The target is a DUF2442 domain-containing protein from Sphingobacteriaceae: MGIIEIKDIQFIGNSAMMLFLSNDRTFIVPLDKFEKIAQLDAEQRADYEVIDGDSLSFLAIDDIYSIYELMGL

The starting design is a nanobody: QVQLVESGGGLAQAGGSLRLSCAASGRTDEIIAEAWFRQPPGKEREFVAAGPRGFTVTYYADSVKGRFTISRDNAKNTVYLQMNSLKPEDTAVYYCAALERGSTGLGDVEQYWGQGTQVTVSS

Predicted complex (target, then binder):
């Protein structure tokens, strides 16, 4: 089992986010529990980093979201 | 390039069931996921359910988990939403969406939407 990393994210409106993972799988995160992410505007959505491959950080948000938290594991 | 046609909406009683269909036509080879969204009266469109291509894993909003099931018939190029244990708060226009990957790092998927189908659940 290899390490799963976030390669890209893309949004579906303001209520879901798609994660593109290093194992060529996609994961869909409903944003009803991630209100700070849901409220980002288009520029803020693009201004993110992946930390250590498995954590998502937006410049506009102080919180850092692990892939496990986003996947609900 | 993708056309989506929803059907199956209508009036249901609380506790009842409905099955929505979304038939896709046109160029579907670039589609990476299909989804259902809904727009309740006076509210913004919200996520309901989705299946990445292959439909080996499916995703649901918490408000519908355990009651709604998304599925796909690959031969018919059709996505379904089975809605059980309906509640008045499920009243909304339901939209199906076909999703393509957008440009890397640019934020939003490419989205194709159907016309919507009204679901009304009375108590």
């Amino acid at each position: 089992m290899g390490i799963i990393e976030i390669k890209d994210i893309q949004f579906i409106g303001n209520s879901a986010m798609m994660l593109f993972l290093s194992n060529d799988r996609t994961f869909i995160v409903p944003l009803d529990k991630f209100e700070k992410i849901a409220q980002l505007d288009a520029e803020q959505r693009a201004d993110y980093e992946v930390i250590d491959g498995d954590s998502l950080s937006f410049l506009a948000i102080d919180d850092i979201y692990s892939i496990y938290e986003l996947m609900g594991l | 390039q993708v056309q989506l046609v929803e059907s199956g909406g209508g009036l249901a009683q609380a506790g009842g069931s409905l099955r929505l269909s979304c038939a896709a036509s046109g160029r579907t080879d670039e589609i990476i996921a299909e989804a259902w969204f809904r727009q309740p009266p006076g509210k913004e469109r919200e996520f309901v359910a989705a299946g990445p291509r292959g439909f080996t894993v499916t995703y649901y909003a918490d408000s519908v988990k355990g009651r709604f099931t998304i599925s796909r018939d690959n031969a018919k190029n059709t996505v379904y939403l089975q809605m059980n244990s309906l509640k008045p708060e499920d009243t909304a226009v339901y939209y199906c969406a076909a999703l393509e990957r957008g440009s890397t790092g640019l934020g939003d998927v490419e989205q194709y939407w159907g016309q919507g189908t009204q679901v009304t659940v009375s108590s």

Numbering runs sequentially along each chain, not by an antibody scheme. All structures here are computed, and each change is judged by how a predicted interface rates, with nothing measured.

The nanobody lies across the target's strands. In CDR3, the backbones of Gly107 and Val109 hydrogen-bond with that of target Phe11, while Arg101 and Asp108 form salt bridges with target Asp8 and Arg45. The binder's Phe37, Leu99 and Val109 gather around target Ile12, and its Phe47, Pro52 and Tyr59 around target Ile28. Each step makes substitutions in the template, the best design so far, and is compared with it.

What happens with I32Q/L99I, when Ile32 rests on target Met18 and Phe20, and Leu99 on target Ile12? The variant underperforms in silico and finds no reliable pose. A polar amide may suit that greasy patch poorly, or isoleucine's earlier branch may fit less well than leucine.

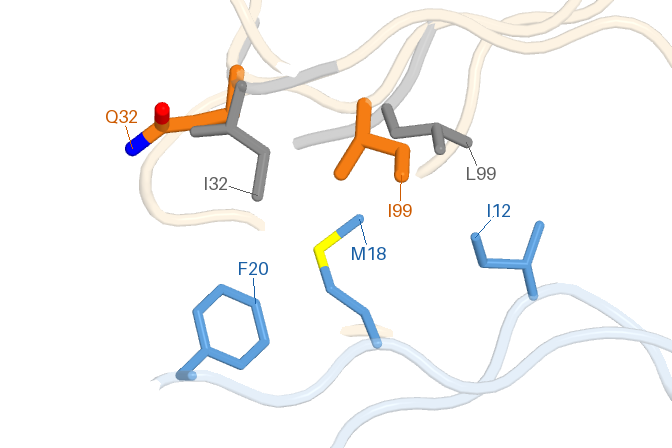
L99I and I32Q overlaid on the template's pose near target Ile12, Met18 and Phe20, with old side chains gray, new ones orange and target residues blue. Only one of the repeated predictions is pictured each time, with dashes for its possible hydrogen bonds; the discussion ignores those that don't recur across predictions.

How does Y59F/T104I/G105L fare? Tyr59 hydrogen-bonds to the target's Thr26 backbone and lies against its Phe27 and Ile28. Thr104 touches target Asp8, and Gly105 grazes Asp8 and Ala46. The modelled interaction gets weaker, and the placement becomes uncertain. Extra hydrocarbon beside an aspartate could be costly, as could the missing tyrosine hydroxyl.

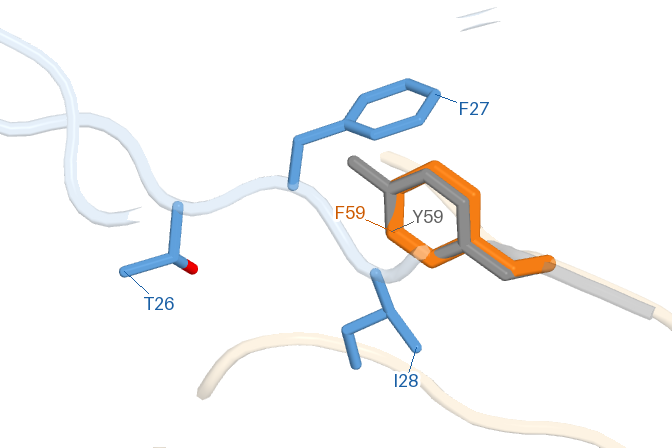
Y59F overlaid on the template's pose, with target Thr26, Phe27 and Ile28.

What about Y59F/R101L, which also replaces the arginine that pairs with target Asp8 and leans on Phe20? This design is predicted to bind worse, with no dependable pose. Both substitutions remove a polar group that engaged the target, so either might be responsible.

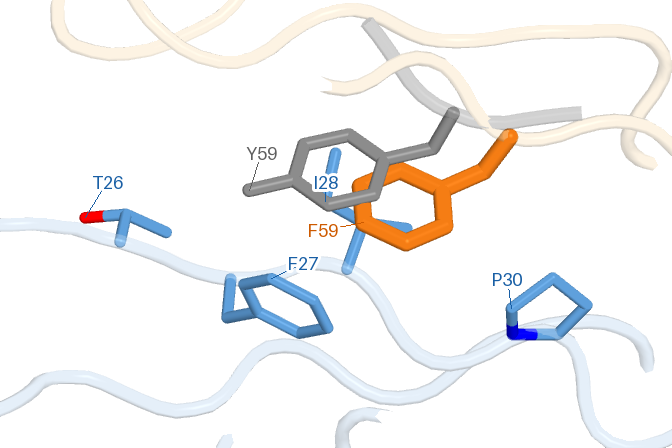
Y59F beside target Thr26, Phe27, Ile28 and Pro30.

Pro52 sits on target Ile28, and Asp108 pairs with target Arg45, so what does P52L/D108E do? The calculation disfavors it and cannot settle on a pose. Glutamate preserves the charge, so suspicion leans toward leucine, which gives up proline's compact, rigid ring.

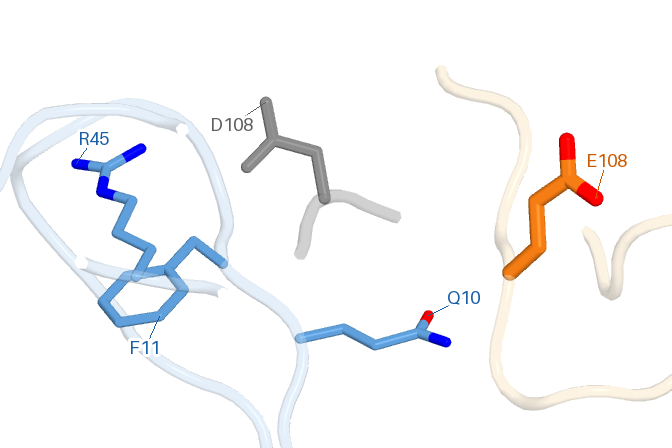
D108E overlaid on the template's pose, with target Gln10, Phe11 and Arg45.

What comes of F55Q/L106R, where neither old residue has a steady hold on the target? It outperforms the starting design in silico and becomes the template. Gln55 lies along target Arg25 and hydrogen-bonds with Thr26, including its backbone. Arg106 rests on target Ala46 and Tyr48 and bonds to their backbones, although the binder's Ser103 loses its bond to target Gln10. Long polar side chains appear to reach partners that the hydrophobic ones could not use.

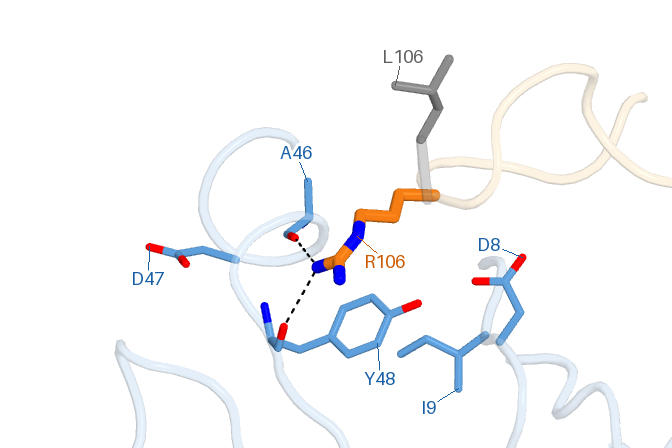
L106R among target Asp8, Ile9, Ala46, Asp47 and Tyr48.

How about L99H/G105A, with Leu99 against target Ile12 and Gly105 skimming Asp8, Ile9, Gln10 and Tyr48? Predicted binding is far worse, and no convincing pose emerges. Histidine may be a poor shape for the space beside Ile12, and alanine may restrict a turn that glycine allows.

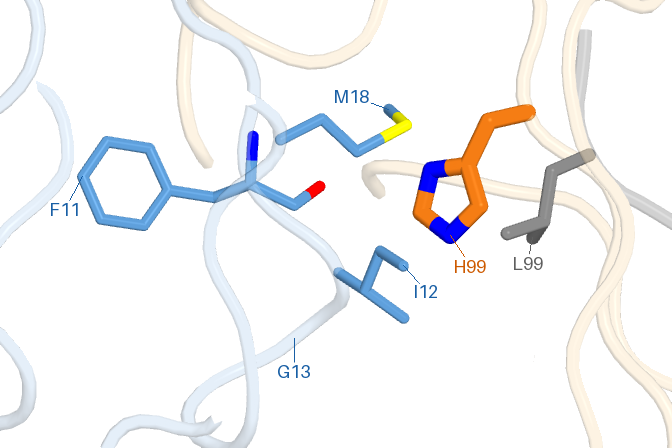
L99H near target Phe11, Ile12, Gly13 and Met18.

Gly102 bonds through its backbone to target Gln10, and Asp108 still pairs with Arg45, so where does G102N/D108E lead? The modelled interaction gets stronger, and both substitutions enter the template. Asn102 keeps the backbone bond and adds packing against Gln10. Glu108 retains the salt bridge, touches target Phe11 and bonds to the Gly13 backbone, presumably thanks to its extra length. D108E earlier accompanied a loss, a reminder that companions and background matter.

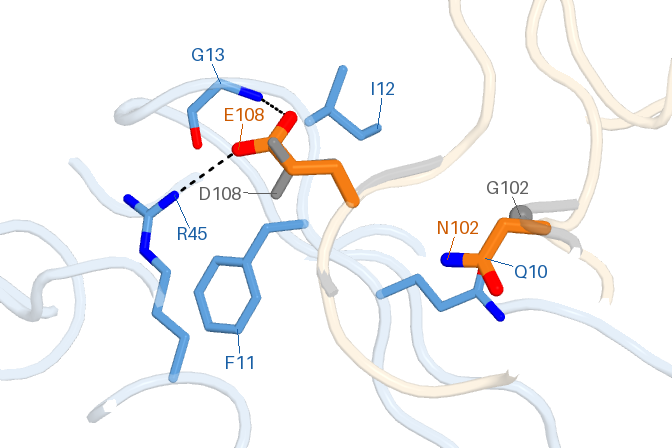
D108E and G102N with target Gln10, Phe11, Ile12, Gly13 and Arg45.

What follows from A33G/R106P/G107A? Ala33 brushes target Met18 and Ile28, Arg106 bonds with target Asp8, Ala46 and Tyr48, and Gly107 pairs with the Phe11 backbone. The variant is strongly disfavored by the calculation. Ala107 keeps that pairing, but Gly33 and Pro106 have no lasting contacts. Losing the arginine's bonds while stiffening the loop is a plausible cause.

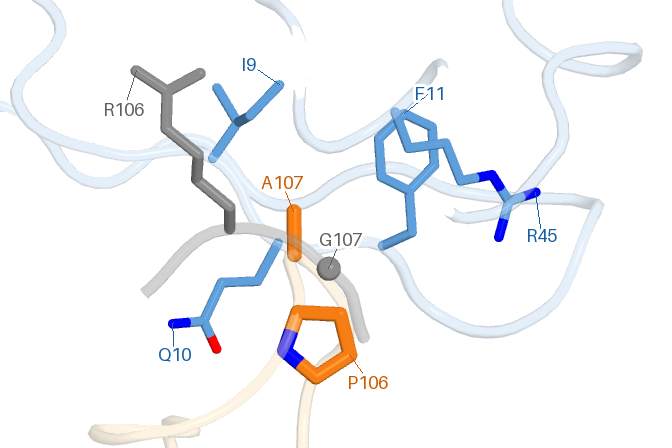
R106P and G107A, the old binder overlaid on the new pose, with target Ile9, Gln10, Phe11 and Arg45.

What does Q55Y/G105Q bring, given that Gln55 engages target Arg25 and Thr26 while Gly105 hovers by Asp8 and Gln10? It is expected to hurt considerably. Tyr55 still meets Arg25 but makes no hydrogen bonds to Thr26, and Gln105 only grazes Gln10. A ring probably cannot stand in for the amide at 55, though replacing the glycine may contribute.

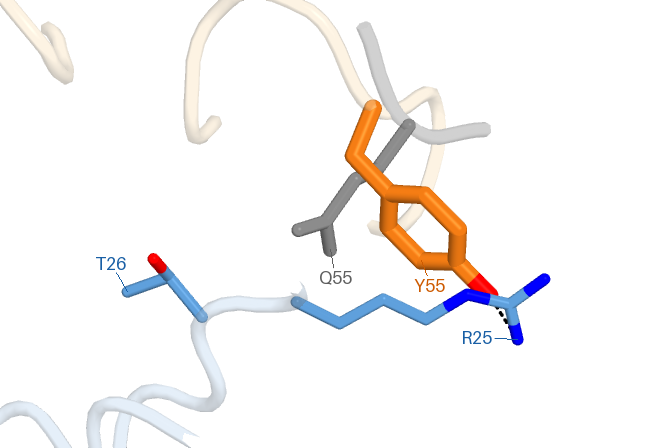
Q55Y next to target Arg25 and Thr26.

How does the loop take R106D/G107Y, changing the residues that hold target Asp8, Ala46, Tyr48 and Phe11? The design underperforms in silico. Asp106 is disengaged, and Tyr107 trades the Phe11 pairing for packing on target Lys7, Asp8 and Phe20. New contacts appear elsewhere, including binder Gln111 with Phe11, but the binder's Arg101, Asn102 and Glu108 lose contacts with target Phe20, Gln10 and Arg45, respectively. CDR3 seems to have shifted out of its seat.

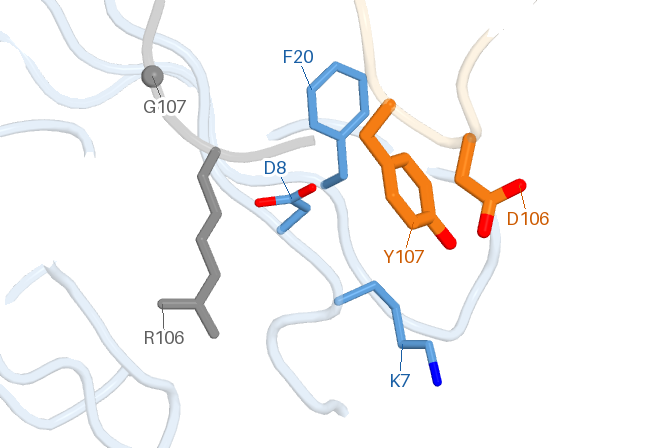
G107Y and R106D, the old binder overlaid on the new pose, with target Lys7, Asp8 and Phe20.

Tyr59 lies along target Thr26 to Ile28 and Leu99 on Ile12, so what is the effect of Y59V/L99P? The modelled interaction gets much weaker, leaving no trustworthy pose. Valine covers less surface than tyrosine, and proline may distort the base of CDR3.

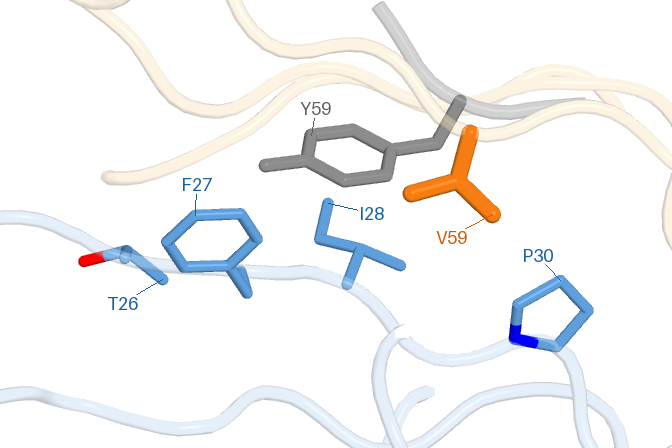
Y59V beside target Thr26, Phe27, Ile28 and Pro30.

What should we expect of R101Y/V109P/E110I? Arg101 now just leans on target Phe20. Val109 covers target Gln10, Ile12 and Met18 and pairs with the Phe11 backbone, while Glu110 has no regular partner. The variant is predicted to bind better and takes over as the template. Tyr101 hydrogen-bonds to Asp8 and spreads over Asp8, Gln10 and Phe20. Pro109 keeps valine's packing without the backbone bond, and Ile110 stays unengaged. The binder's Ala50, Leu99 and Trp113 gain contacts with target Ile28, Met18 and Ile12, respectively. Broader packing apparently outweighs the hydrogen bonds shed here and at binder positions 55, 59 and 106.

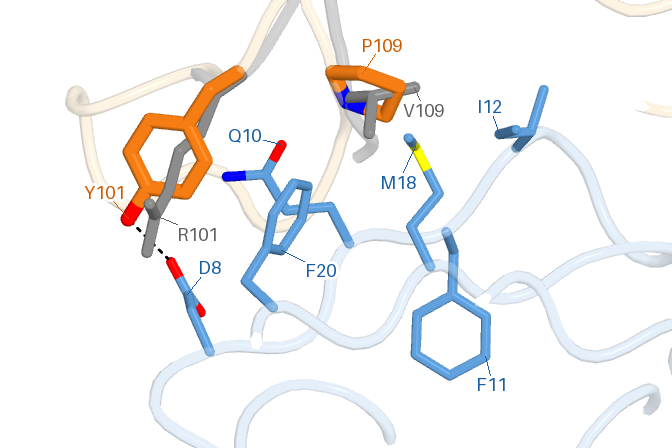
V109P and R101Y with target Asp8, Gln10, Phe11, Ile12, Met18 and Phe20.

What does A33P/S103P do, when Ala33 only skirts target Met18 and Ile28 and Ser103 has no steady partner? It underperforms by a wide margin in silico. Neither proline engages the target. Although binder Asp62 gains a contact with target Asp32, Ile32 leaves target Met18 and Phe20, and Pro52 leaves Ile28. The prolines probably reshape the backbone and displace useful neighbors.

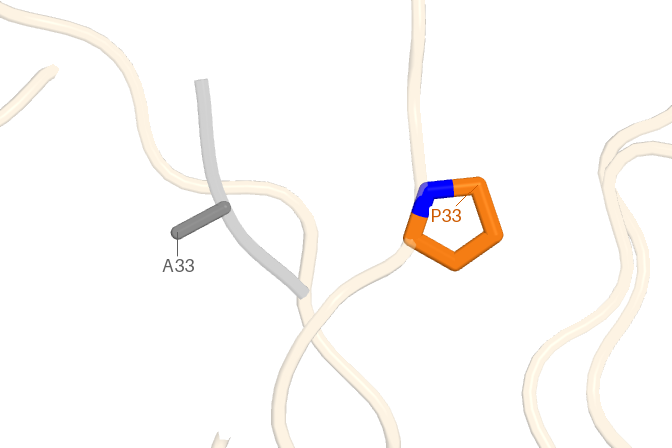
A33P, the old binder overlaid on the new pose, with no target residue close enough to draw.

Gln55 meets target Arg25 and Thr26, and Tyr101 spans Asp8, Gln10 and Phe20, so how does Q55T/Y101M compare? Binding is predicted to be much worse. Thr55 loses its grip, and Met101 keeps only Phe20. Threonine is likely too short, while methionine offers neither a broad ring nor a hydrogen-bond donor for Asp8.

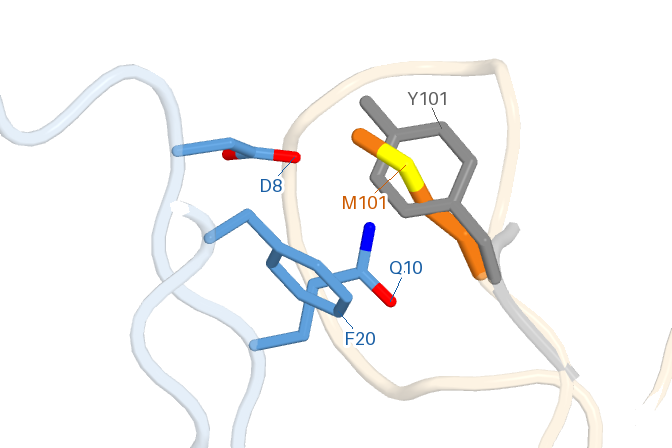
Y101M with target Asp8, Gln10 and Phe20.

What about D29S/Q111E, with Asp29 making no stable target contact and Gln111 at the fringe of target Phe11 and Ile12? The pair is expected to hurt. Ser29 remains free, and Glu111 brushes the same residues plus Gly13. These contacts do not explain the loss.

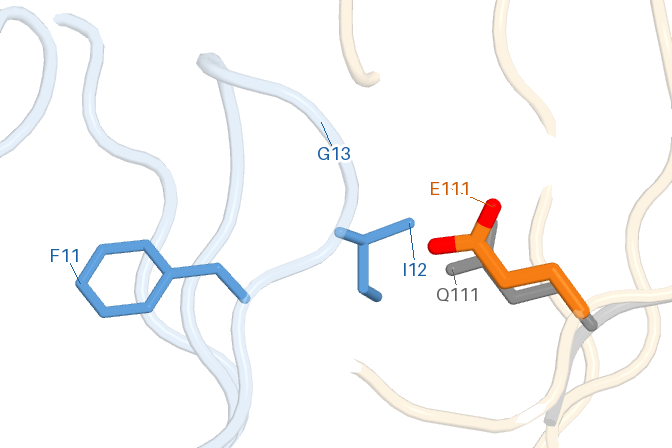
Q111E near target Phe11, Ile12 and Gly13.

And A33P/Q111E, at two positions that only lightly touch the target? The calculation heavily disfavors it and yields no secure pose. Each substitution has already appeared in a losing pair, and backbone strain at 33 and added charge at 111 are both possible causes.

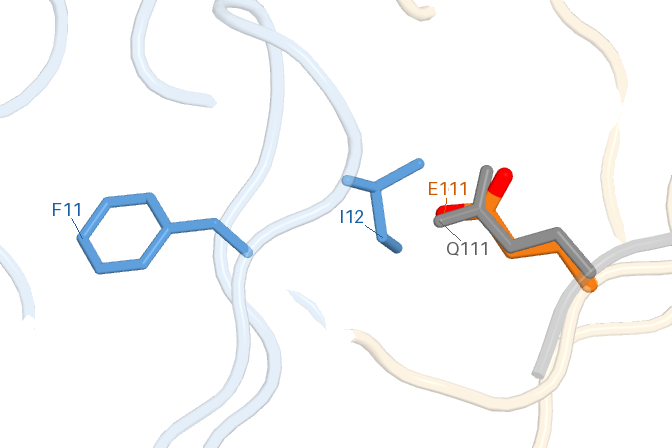
Q111E beside target Phe11 and Ile12.

Tyr101 covers target Asp8, Gln10 and Phe20, and the Asn102 backbone bonds to Gln10, so what does Y101R/N102R give? The modelled interaction weakens sharply. Arg101 forms a salt bridge with Asp8 and touches Phe20, and Arg102 keeps the backbone bond. Binder Arg106 regains contacts with target Ala46 and Tyr48, but Trp113 leaves target Ile12. The salt bridge may not repay the ring's lost packing, or adjacent positive charges may unsettle the loop.

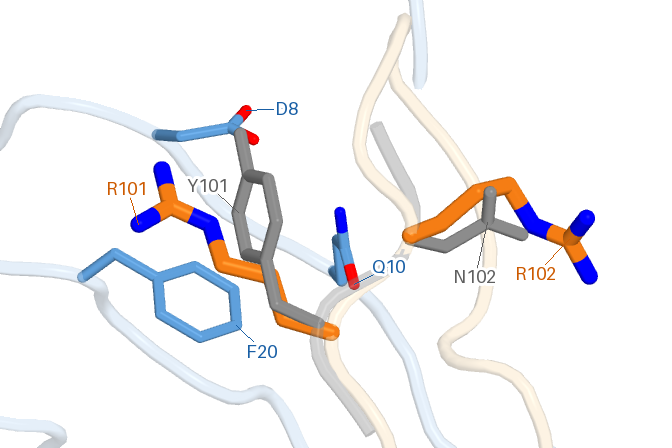
Y101R and N102R with target Asp8, Gln10 and Phe20.

How does A33T/G107V turn out, with Ala33 near target Met18 and Ile28 and Gly107 paired to the Phe11 backbone? The prediction is essentially unchanged, so the template stays. Thr33 grazes target Thr26 and Ile28, while Val107 preserves the pairing and reaches target Arg45 and Ala46. Binder Tyr59 recovers its bond to Thr26, but Pro52 loses Ile28 and Asp62 loses some contact with target Asp32 and Lys33. Gains and losses seem to cancel.

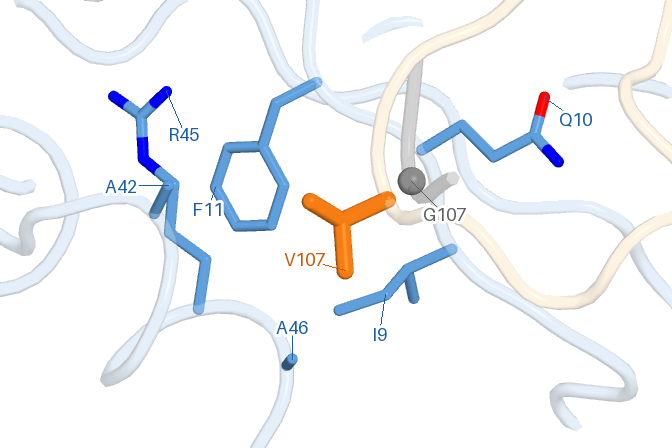
G107V with target Ile9, Gln10, Phe11, Ala42, Arg45 and Ala46.

The best design carries F55Q/R101Y/G102N/L106R/D108E/V109P/E110I. It has a confidently modelled interface and is predicted to bind far better than the start: QVQLVESGGGLAQAGGSLRLSCAASGRTDEIIAEAWFRQPPGKEREFVAAGPRGQTVTYYADSVKGRFTISRDNAKNTVYLQMNSLKPEDTAVYYCAALEYNSTGRGEPIQYWGQGTQVTVSS

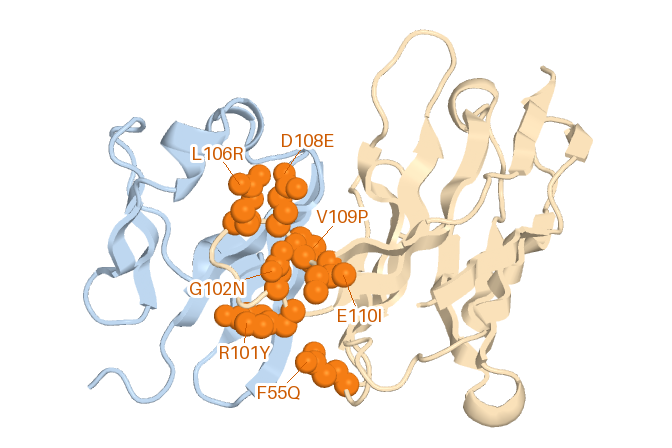
The final complex, target pale blue and binder pale orange, with side chains that differ from the start as orange spheres.

Since substitutions always came in groups, their individual roles remain inferences. The predictions favor hydrophobic cover for the target's strands: binder Phe37, Leu99, Pro109 and Trp113 around target Ile12, Ile32 on Met18 and Phe20, and Phe47, Ala50, Pro52 and Tyr59 around Ile28. They also favor backbone bonds from binder positions 107 and 102 to target Phe11 and Gln10, with glycine or valine acceptable at 107.

At the polar margins, the calculations prefer a hydrogen-bonding aromatic at 101 for target Asp8, Gln10 and Phe20, and a long amide at 55 for Arg25 and Thr26. Binder Glu44 and Asp62 meet target Asn14 and Lys33 in both the starting and final models. Arg106 and Glu108 arrived with predicted gains, though neither is a main contact in the final model.

The predictions argue against replacing the binder's Leu99, Tyr59 or Gly105, and against proline at 33, 103 or 106, a large ring at 107 or an acid at 111. Above all, they favor keeping CDR3 seated along the target's Gln10 to Ile12 strand while widening the packing around it.